# Fitting a nanobody to YcnE

The nanobody studied here covers a surface of YcnE, a putative monooxygenase from Alphaproteobacteria, where helices lie beside β-strands. The helices offer aromatic and aliphatic side chains, while the strands add hydrophobic residues, a few charges and exposed backbone. All structures and binding effects described here are computed predictions, not measurements.

Target sequence: MLIVTGTVEVSVEGVEKAAKAAQEMVAETVKEPGCLIYEFSQILGHANRFRVYEEWQDQAALEAHFSAPHMAAFQAVLGEVGVTSSDIYRVAGGEKQPLR

Starting nanobody: QVQLVETGGGLVQPGGSLRLSCTASGFTFSHYGMNWVRQAPGKGLEWLSSIFPVPSVTLYADSVKGRFTISRDNAKNTLYLQMNSLQPDDTAVYFCAKSDHWLFNGGAAYWGQGTQVTVSS

Folding the sequences together gives this model.
């Protein structure tokens, strides 16, 4: 199981369009084989900053995601609105455990 | 095995230009974000520019915006950096870096060996 998470910032003017495109991206991505979780969250106090949180069954599922047709559509919207920063990391190895 | 090979560095006078190339192999180049970073003598790594798999989506550090242009040719598995209006403080080893995602990351997963750029009169 792979965790992918990080932040992306867009232009202030592009926030509404980016948020709508992110909702459409999520709707298609959750249908993909091996997608366990795929979410965008808007950061409190930073309206133009979004956190992505992804869980994938394995590396093969993540790589198939990169070729998905909804990927190109989402990237095109990000190009139109302008990306001002991006920082994404993976956590490989390990297992989610309850705190208790 | 991921392999990134930078070329195009050299000695140039202030105000000059260079074009760096990075040839990639061992992965599906068109699926990943790519980056240029540099390391000046005695300094840490400085992120310069990133490009999405869709090449029209680019991002630049303020220090190079307007002077440097990142581009990629997905058919040739090659990343480029056009550097114009070079100044002595642009002197560094320049690295091509692969993200582990289509988005950019702050810590690149794989690095090339680098190419030296020296700006001196």
């Amino acid at each position: 199981m792979l965790i992918v998470t990080g932040t992306v910032e867009v232009s202030v003017e592009g926030v509404e369009k980016a948020a709508k495109a992110a909702q459409e991206m999520v709707a298609e991505t959750v249908k993909e084989p091996g997608c366990l979780i795929y979410e965008f969250s808007q950061i409190l106090g930073h309206a133009n900053r979004f956190r992505v949180y992804e869980e994938w069954q394995d590396q093969a599922a993540l790589e198939a995601h990169f070729s998905a047709p909804h990927m190109a559509a989402f990237q095109a919207v990000l190009g139109e609105v302008g990306v001002t920063s991006s920082d994404i990391y993976r956590v490989a190895g390990g297992e989610k455990q309850p705190l208790r | 095995q991921v392999q990134l090979v930078e070329t195009g560095g050299g000695l140039v006078q202030p105000g000059g230009s260079l074009r760096l190339s990075c040839t990639a192999s061992g992965f599906t180049f068109s699926h990943y974000g790519m980056n240029w970073v540099r390391q000046a003598p005695g300094k840490g790594l400085e992120w310069l520019s990133s490009i999405f798999p869709v090449p029209s989506v680019t991002l630049y550090a303020d220090s190079v915006k307007g002077r440097f242009t990142i581009s990629r040719d997905n058919a040739k598995n090659t990343l480029y950096l056009q550097m114009n209006s070079l100044q002595p403080d642009d002197t560094a080893v320049y690295f091509c870096a692969k993200s582990d995602h289509w988005l950019f990351n702050g810590g690149a997963a794989y690095w090339g060996q680098g190419t030296q750029v020296t700006v001196s009169s």

Numbering runs sequentially along each chain, without an antibody scheme. Each round changes the parent, meaning the best design so far.

## CDR3 and CDR1 against the helices

Problem 1. What is the expected binding outcome of W102R?

Solution. Probably greatly diminished binding, so the parent stays. In CDR3, W102 lies against the target's F66, M71, F74, Q75 and L78, whereas the arginine variant cannot be placed reliably. A flexible, charged side chain is presumably a poor substitute for a broad ring on this mostly nonpolar patch.

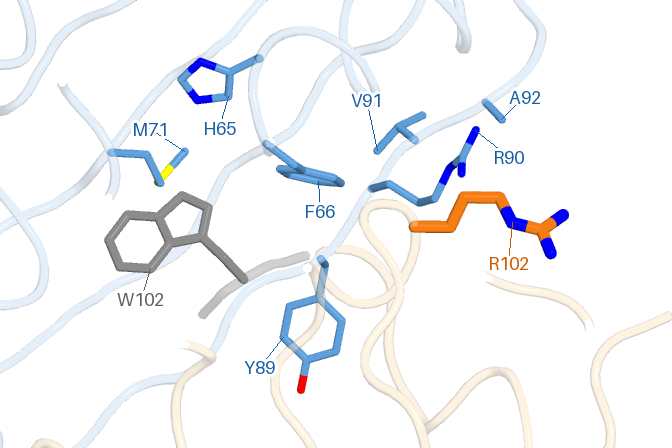
W102R is laid onto the parent's pose, with the old side chain gray, the new one orange and target residues, including F66 and M71, blue. Only one of the repeated predictions is pictured each time, with dashes for its possible hydrogen bonds; some don't hold up in repeat predictions, and the text doesn't count them.

Problem 2. Is the H31Y/N105V variant predicted to be a stronger binder?

Solution. No, a much weaker one, and it is dropped. In the parent, H31 of CDR1 touches target F66 and S67, and N105 of CDR3 touches target I88. The variant has no dependable pose, and neither change can be blamed alone.

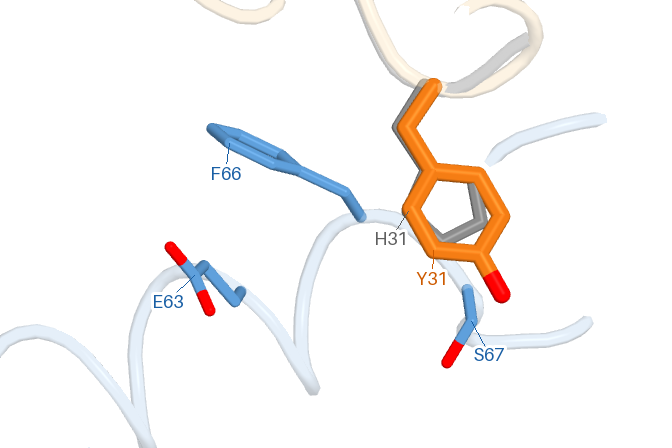
H31Y is overlaid on the parent's pose beside target E63, F66 and S67.

Problem 3. Will H101S/N105K let the binder engage the target more strongly?

Solution. No, far less strongly by prediction, so the parent remains. Binder H101 sits against target V4, F66 and I88 and hydrogen-bonds to target E54, while binder N105 also meets I88. The variant's placement is uncertain. Serine may leave a cavity, or lysine may suit its nonpolar neighbour poorly.

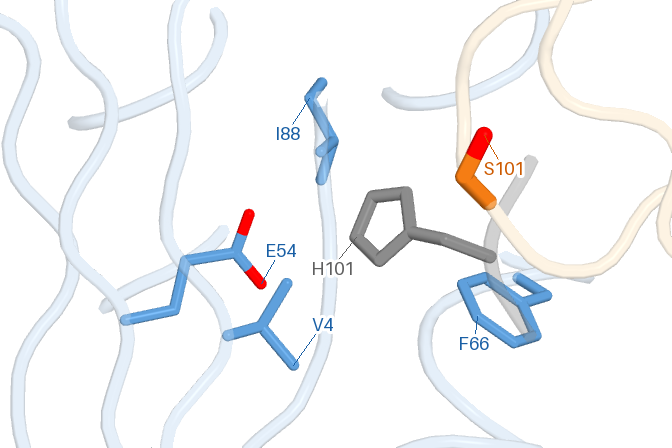
H101S is shown with target V4, E54, F66 and I88.

## CDR2 and CDR3 across helix and strand

Problem 4. Can F52V be regarded as beneficial for engagement of the target?

Solution. No, it is predicted to be inconsequential and is not kept. In CDR2, F52 reaches target Q75, L78 and V83, whereas valine only grazes Q75. Binder V57 gains contact with target L78, which may compensate. Binder H101 also loses its hydrogen bond to target E54, at no evident cost.

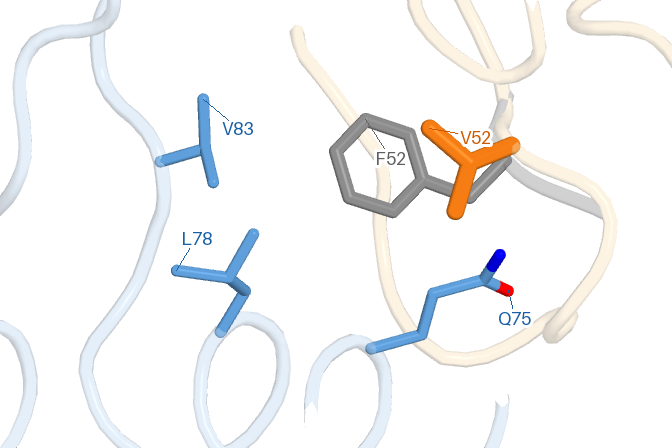
F52V is shown with target Q75, L78 and V83.

Problem 5. Should I expect W102N to boost binding?

Solution. No, expect a steep decline, so tryptophan stays. Its contacts across the target's helices give way to an unresolved pose. Asparagine is neutral, so charge alone cannot explain both this result and W102R. The likelier shared cause is loss of the large nonpolar ring.

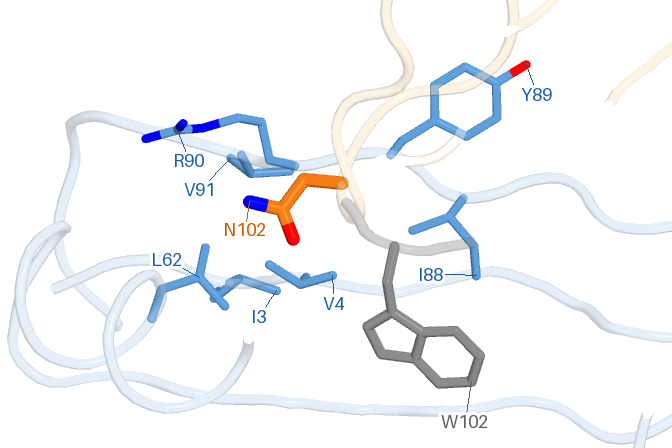
W102N is laid onto the parent's pose, with target V4, L62 and I88 among the residues drawn.

Problem 6. Would G107Y likely compromise the binder's hold on the target?

Solution. Unlikely; the predicted hold stays about the same, and the parent is retained. In CDR3, G107 only brushes target Y89, while tyrosine rests against it. An added aromatic contact does not necessarily improve a design.

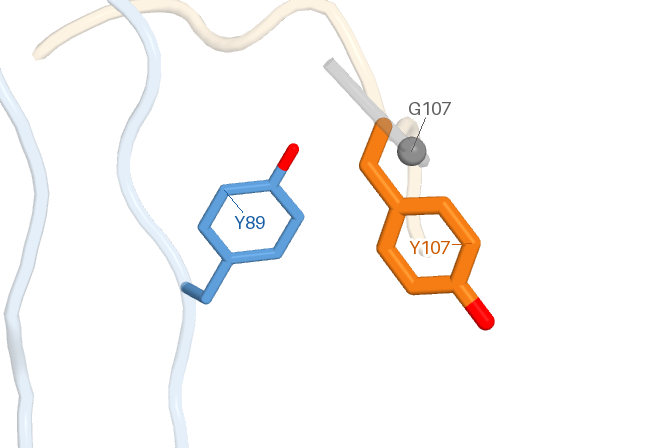
G107Y is shown beside target Y89.

Problem 7. What is the expected binding outcome of D100E/W102L?

Solution. Probably much diminished binding, and the pair is discarded. The parent's D100 meets target R90 and its W102 spans the helical patch, but the variant finds no convincing pose. Leucine may be too small despite being hydrophobic, although the longer acid at position 100 could also contribute.

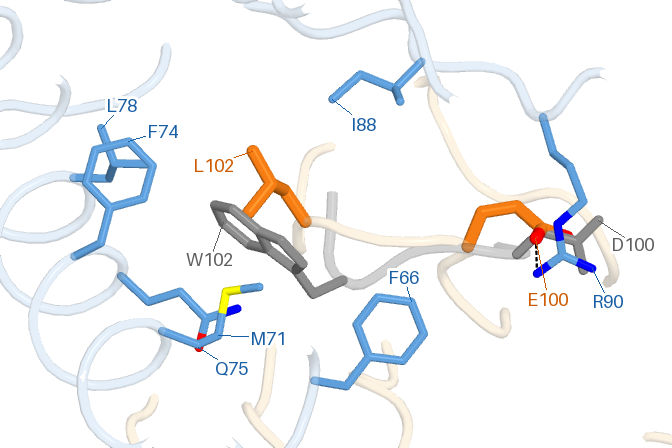
D100E/W102L is shown with target F66, M71, F74, L78 and R90.

Problem 8. Is the F104P variant predicted to be a stronger binder?

Solution. Yes, stronger, and it becomes the parent. Proline keeps this CDR3 position's backbone hydrogen bond to target S86, but gives up phenylalanine's packing there and its backbone bond with target I88. Elsewhere, binder L59 gains target V83, and binder F52 leaves target L78. These contacts do not readily explain the gain; proline may stiffen the loop in a suitable shape.

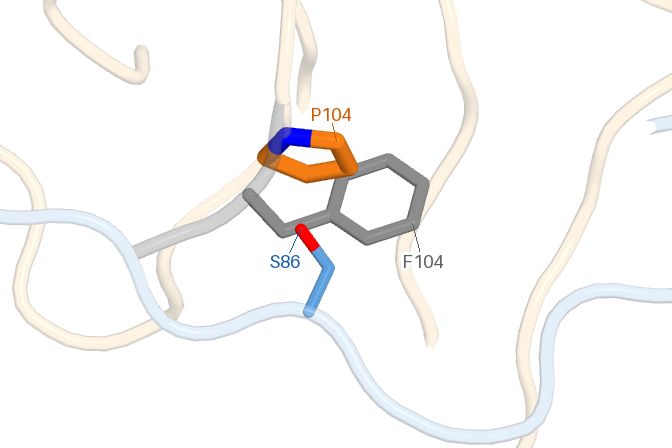
F104P is shown beside target S86.

Problem 9. Will Y32T/T58L let the binder engage the target more strongly?

Solution. No, predicted engagement is far weaker, and neither change is kept. In CDR1, Y32 leans on target F66, while T58 of CDR2 scarcely reaches target V83. No trustworthy pose emerges for the variant. Losing the aromatic contact is a plausible cause, but the two changes are not tested separately.

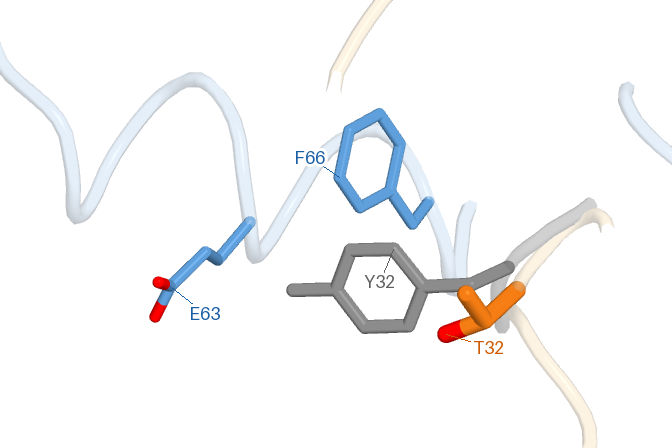
Y32T is overlaid on the parent's pose near target E63 and F66.

Problem 10. Can P55E/L103Y be regarded as beneficial for engagement of the target?

Solution. Yes, it is predicted to be beneficial, and both changes join F104P in the parent. In CDR3, L103 touches target V8 and I88, whereas tyrosine touches target V52 and I88. Binder H101 gains target L62. Binder N105 shifts its packing and hydrogen bond from target I88 to S86, and binder P104 loses its bond to S86.

The flat ring may fit the nonpolar strand surface better. Position 55 of CDR2 has no lasting target contact before or after, but an indirect contribution cannot be excluded.

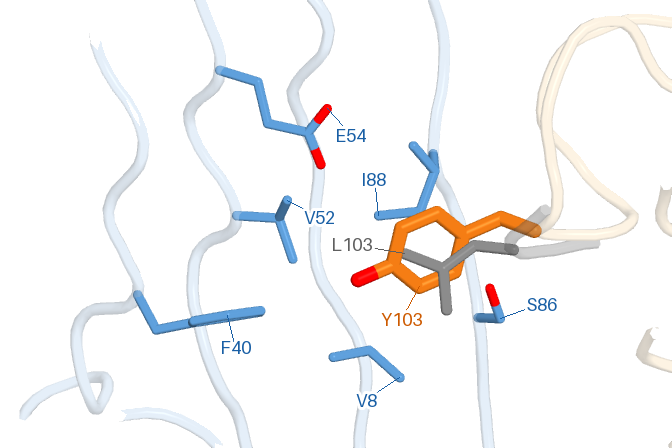
L103Y is shown with target V8, F40, V52 and I88.

Problem 11. Should I expect Y103R to boost binding?

Solution. No, expect a large decline, so tyrosine stays. Its packing against target V52 and I88 is replaced by an uncertain pose. Leucine and tyrosine are both accommodated here, which suggests that this surface favors a hydrophobic body over a positive charge.

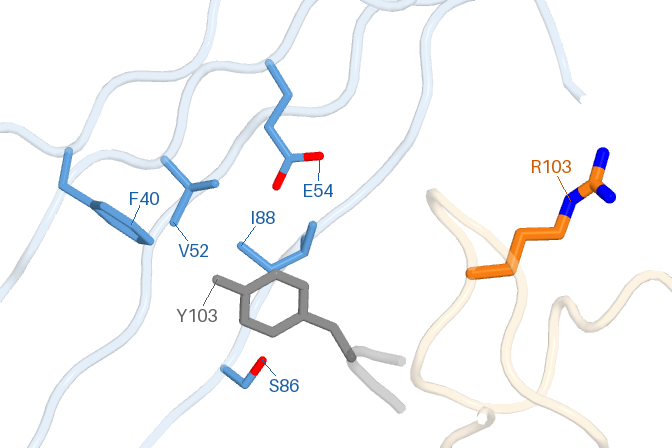
Y103R is laid onto the parent's pose near target F40, V52, E54 and I88.

## The rim of the interface

Problem 12. Would S56G likely compromise the binder's hold on the target?

Solution. Yes, severely by prediction, and it is not adopted. In CDR2, S56 only skims target G79, yet the glycine variant has no reliable placement. So slight a contact does not explain the loss; glycine may make the loop too flexible.

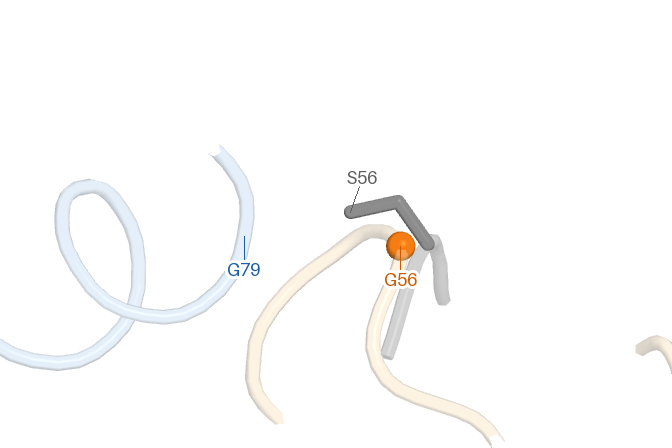
S56G is overlaid on the parent's pose beside target G79.

Problem 13. What is the expected binding outcome of G106W?

Solution. Probably unchanged binding, so the parent stands. In CDR3, G106 forms a backbone-to-backbone hydrogen bond with target I88, whereas tryptophan makes no persistent contact. Binder Y103 also loses target V52, and binder N105 lets go of target S86. The contacts do not explain why these losses are tolerated.

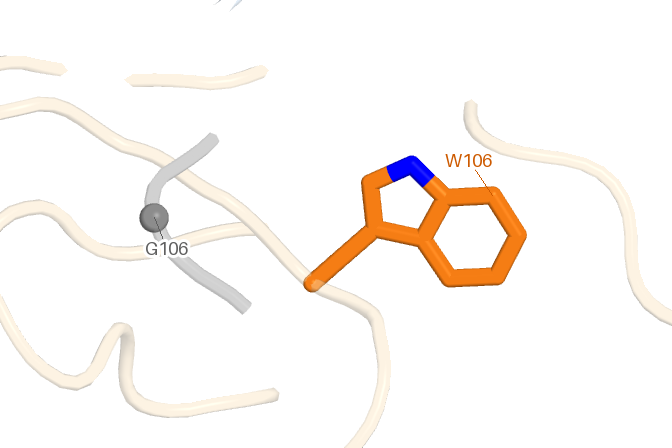
G106W is shown with the parent laid onto the variant's pose and no target residue close enough to draw.

Problem 14. Is the Y32W variant predicted to be a stronger binder?

Solution. No, it is modelled to bind about as well and is not carried forward. Tryptophan preserves tyrosine's contact with target F66 and adds target E63, while binder D100 gains a backbone hydrogen bond to target R90. Either aromatic ring appears sufficient at this CDR1 position.

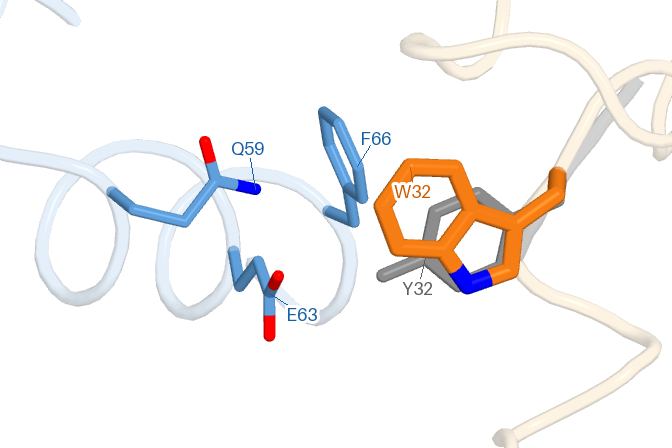
Y32W is shown with target Q59, E63 and F66.

Problem 15. Will V57W let the binder engage the target more strongly?

Solution. No, much less strongly in the prediction, so valine stays. Tryptophan keeps this CDR2 position's contacts with target L78 and V83 and adds G79. However, binder P53 loses target Q75, binder L59 loses target S85, and binder H101 loses target L62. The bulky ring may push other parts of the binder out of place.

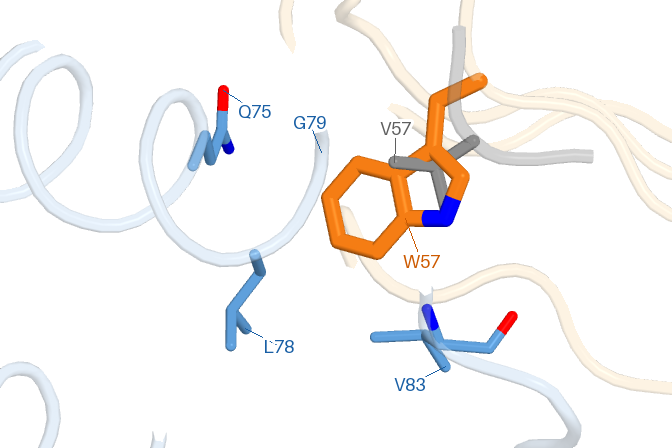
V57W is shown with target Q75, L78, G79 and V83.

Problem 16. Can V54T/T58F be regarded as beneficial for engagement of the target?

Solution. No, it is predicted to be detrimental, and the pair is set aside. In CDR2, T54 retains valine's packing against target Q75 and adds a backbone hydrogen bond to it. Binder F58, like the threonine before it, hardly meets target V83. The contacts leave the decline unexplained, though a more polar residue at 54 or an unpartnered ring at 58 could be costly.

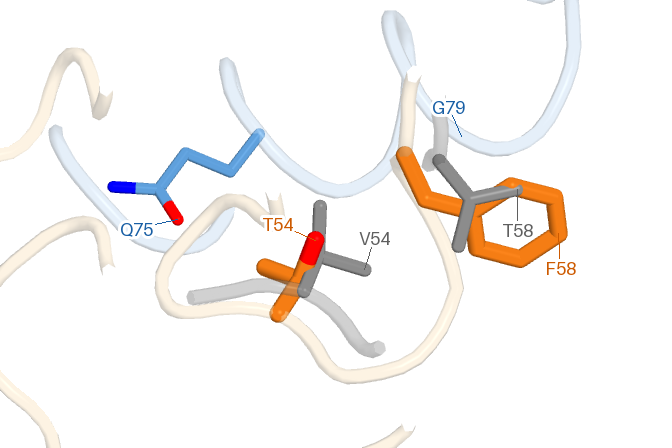
V54T/T58F is shown with target Q75 and G79.

## CDR3 where helix meets sheet

Problem 17. Should I expect H101Y to boost binding?

Solution. No, expect a decline, so histidine is retained. Tyrosine keeps the contacts with target V4, L62 and F66 and the hydrogen bond to target E54, and now also presses against E54. Binder Y103 loses target V52, and binder G106 loses its backbone bond with target I88. Both losses are tolerated with G106W, so crowding by the larger ring may be the better explanation.

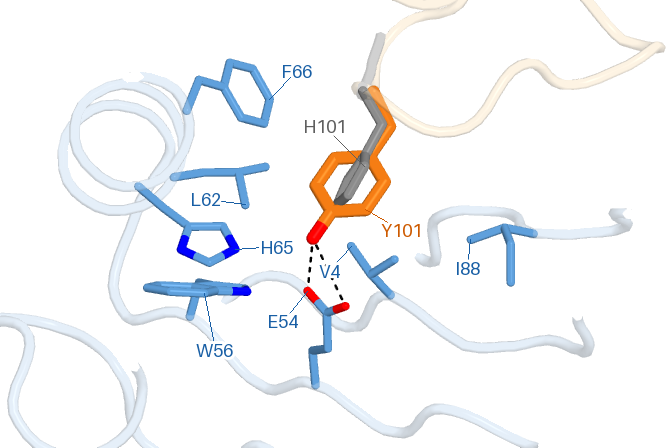
H101Y is shown with target V4, E54, L62, F66 and I88.

Problem 18. Would H101K/Y103R likely compromise the binder's hold on the target?

Solution. Yes, the predicted hold weakens greatly, and the parent stays. Its two rings cover target V4, L62, F66, V52 and I88, whereas the variant cannot be positioned with confidence. Lysine might in principle pair with target E54, but it does not rescue Y103R. Because that change is already very damaging alone, lysine's own effect remains unknown.

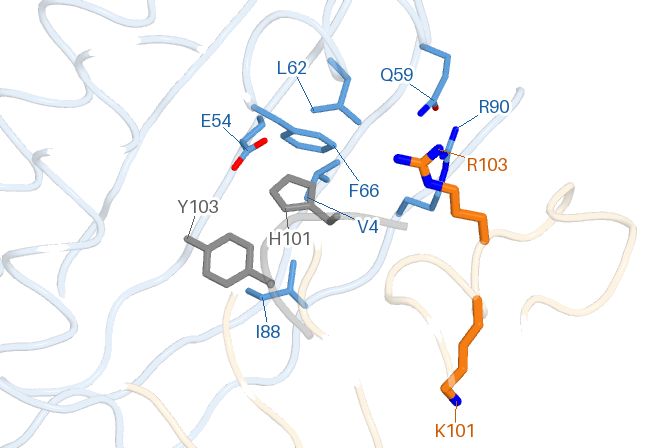
H101K/Y103R is laid onto the parent's pose near target V4, E54, L62, F66 and I88.

## The whole interface

The best design carries P55E/L103Y/F104P, from rounds 8 and 10. It is predicted to bind far better than the starting nanobody, and its interface is modelled with confidence.

Final sequence: QVQLVETGGGLVQPGGSLRLSCTASGFTFSHYGMNWVRQAPGKGLEWLSSIFPVESVTLYADSVKGRFTISRDNAKNTLYLQMNSLQPDDTAVYFCAKSDHWYPNGGAAYWGQGTQVTVSS

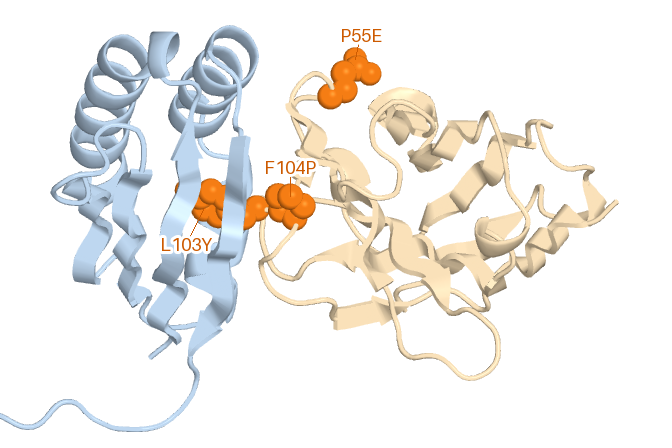
The final complex is shown with the target pale blue, the binder pale orange and the side chains that differ from the start as orange spheres.

The predictions favor an interface built on three neighbouring CDR3 rings. Binder W102 supplies a broad nonpolar face for the target's F66, M71, F74 and L78. Binder H101 provides a compact ring that fits among target V4, L62 and F66 while hydrogen-bonding to target E54. Binder Y103, favored in combination with binder E55, covers target V52 and I88. Proline is preferred to phenylalanine at binder position 104, and just beyond it N105 and G106 hydrogen-bond to the target's strand backbone.

Around that core, the predictions favor keeping an aromatic residue at binder position 32 against target F66, serine at 56, and a small hydrophobic side chain at 57 against target L78 and V83. Binder positions 52, 106 and 107 tolerate the changes tried without benefiting from them.

The predictions argue against replacing the binder's W102, putting arginine at 103 or glycine at 56, and adding bulk at 57 or 101. On this surface, they favor side chains that fit the available space over those that merely add contacts.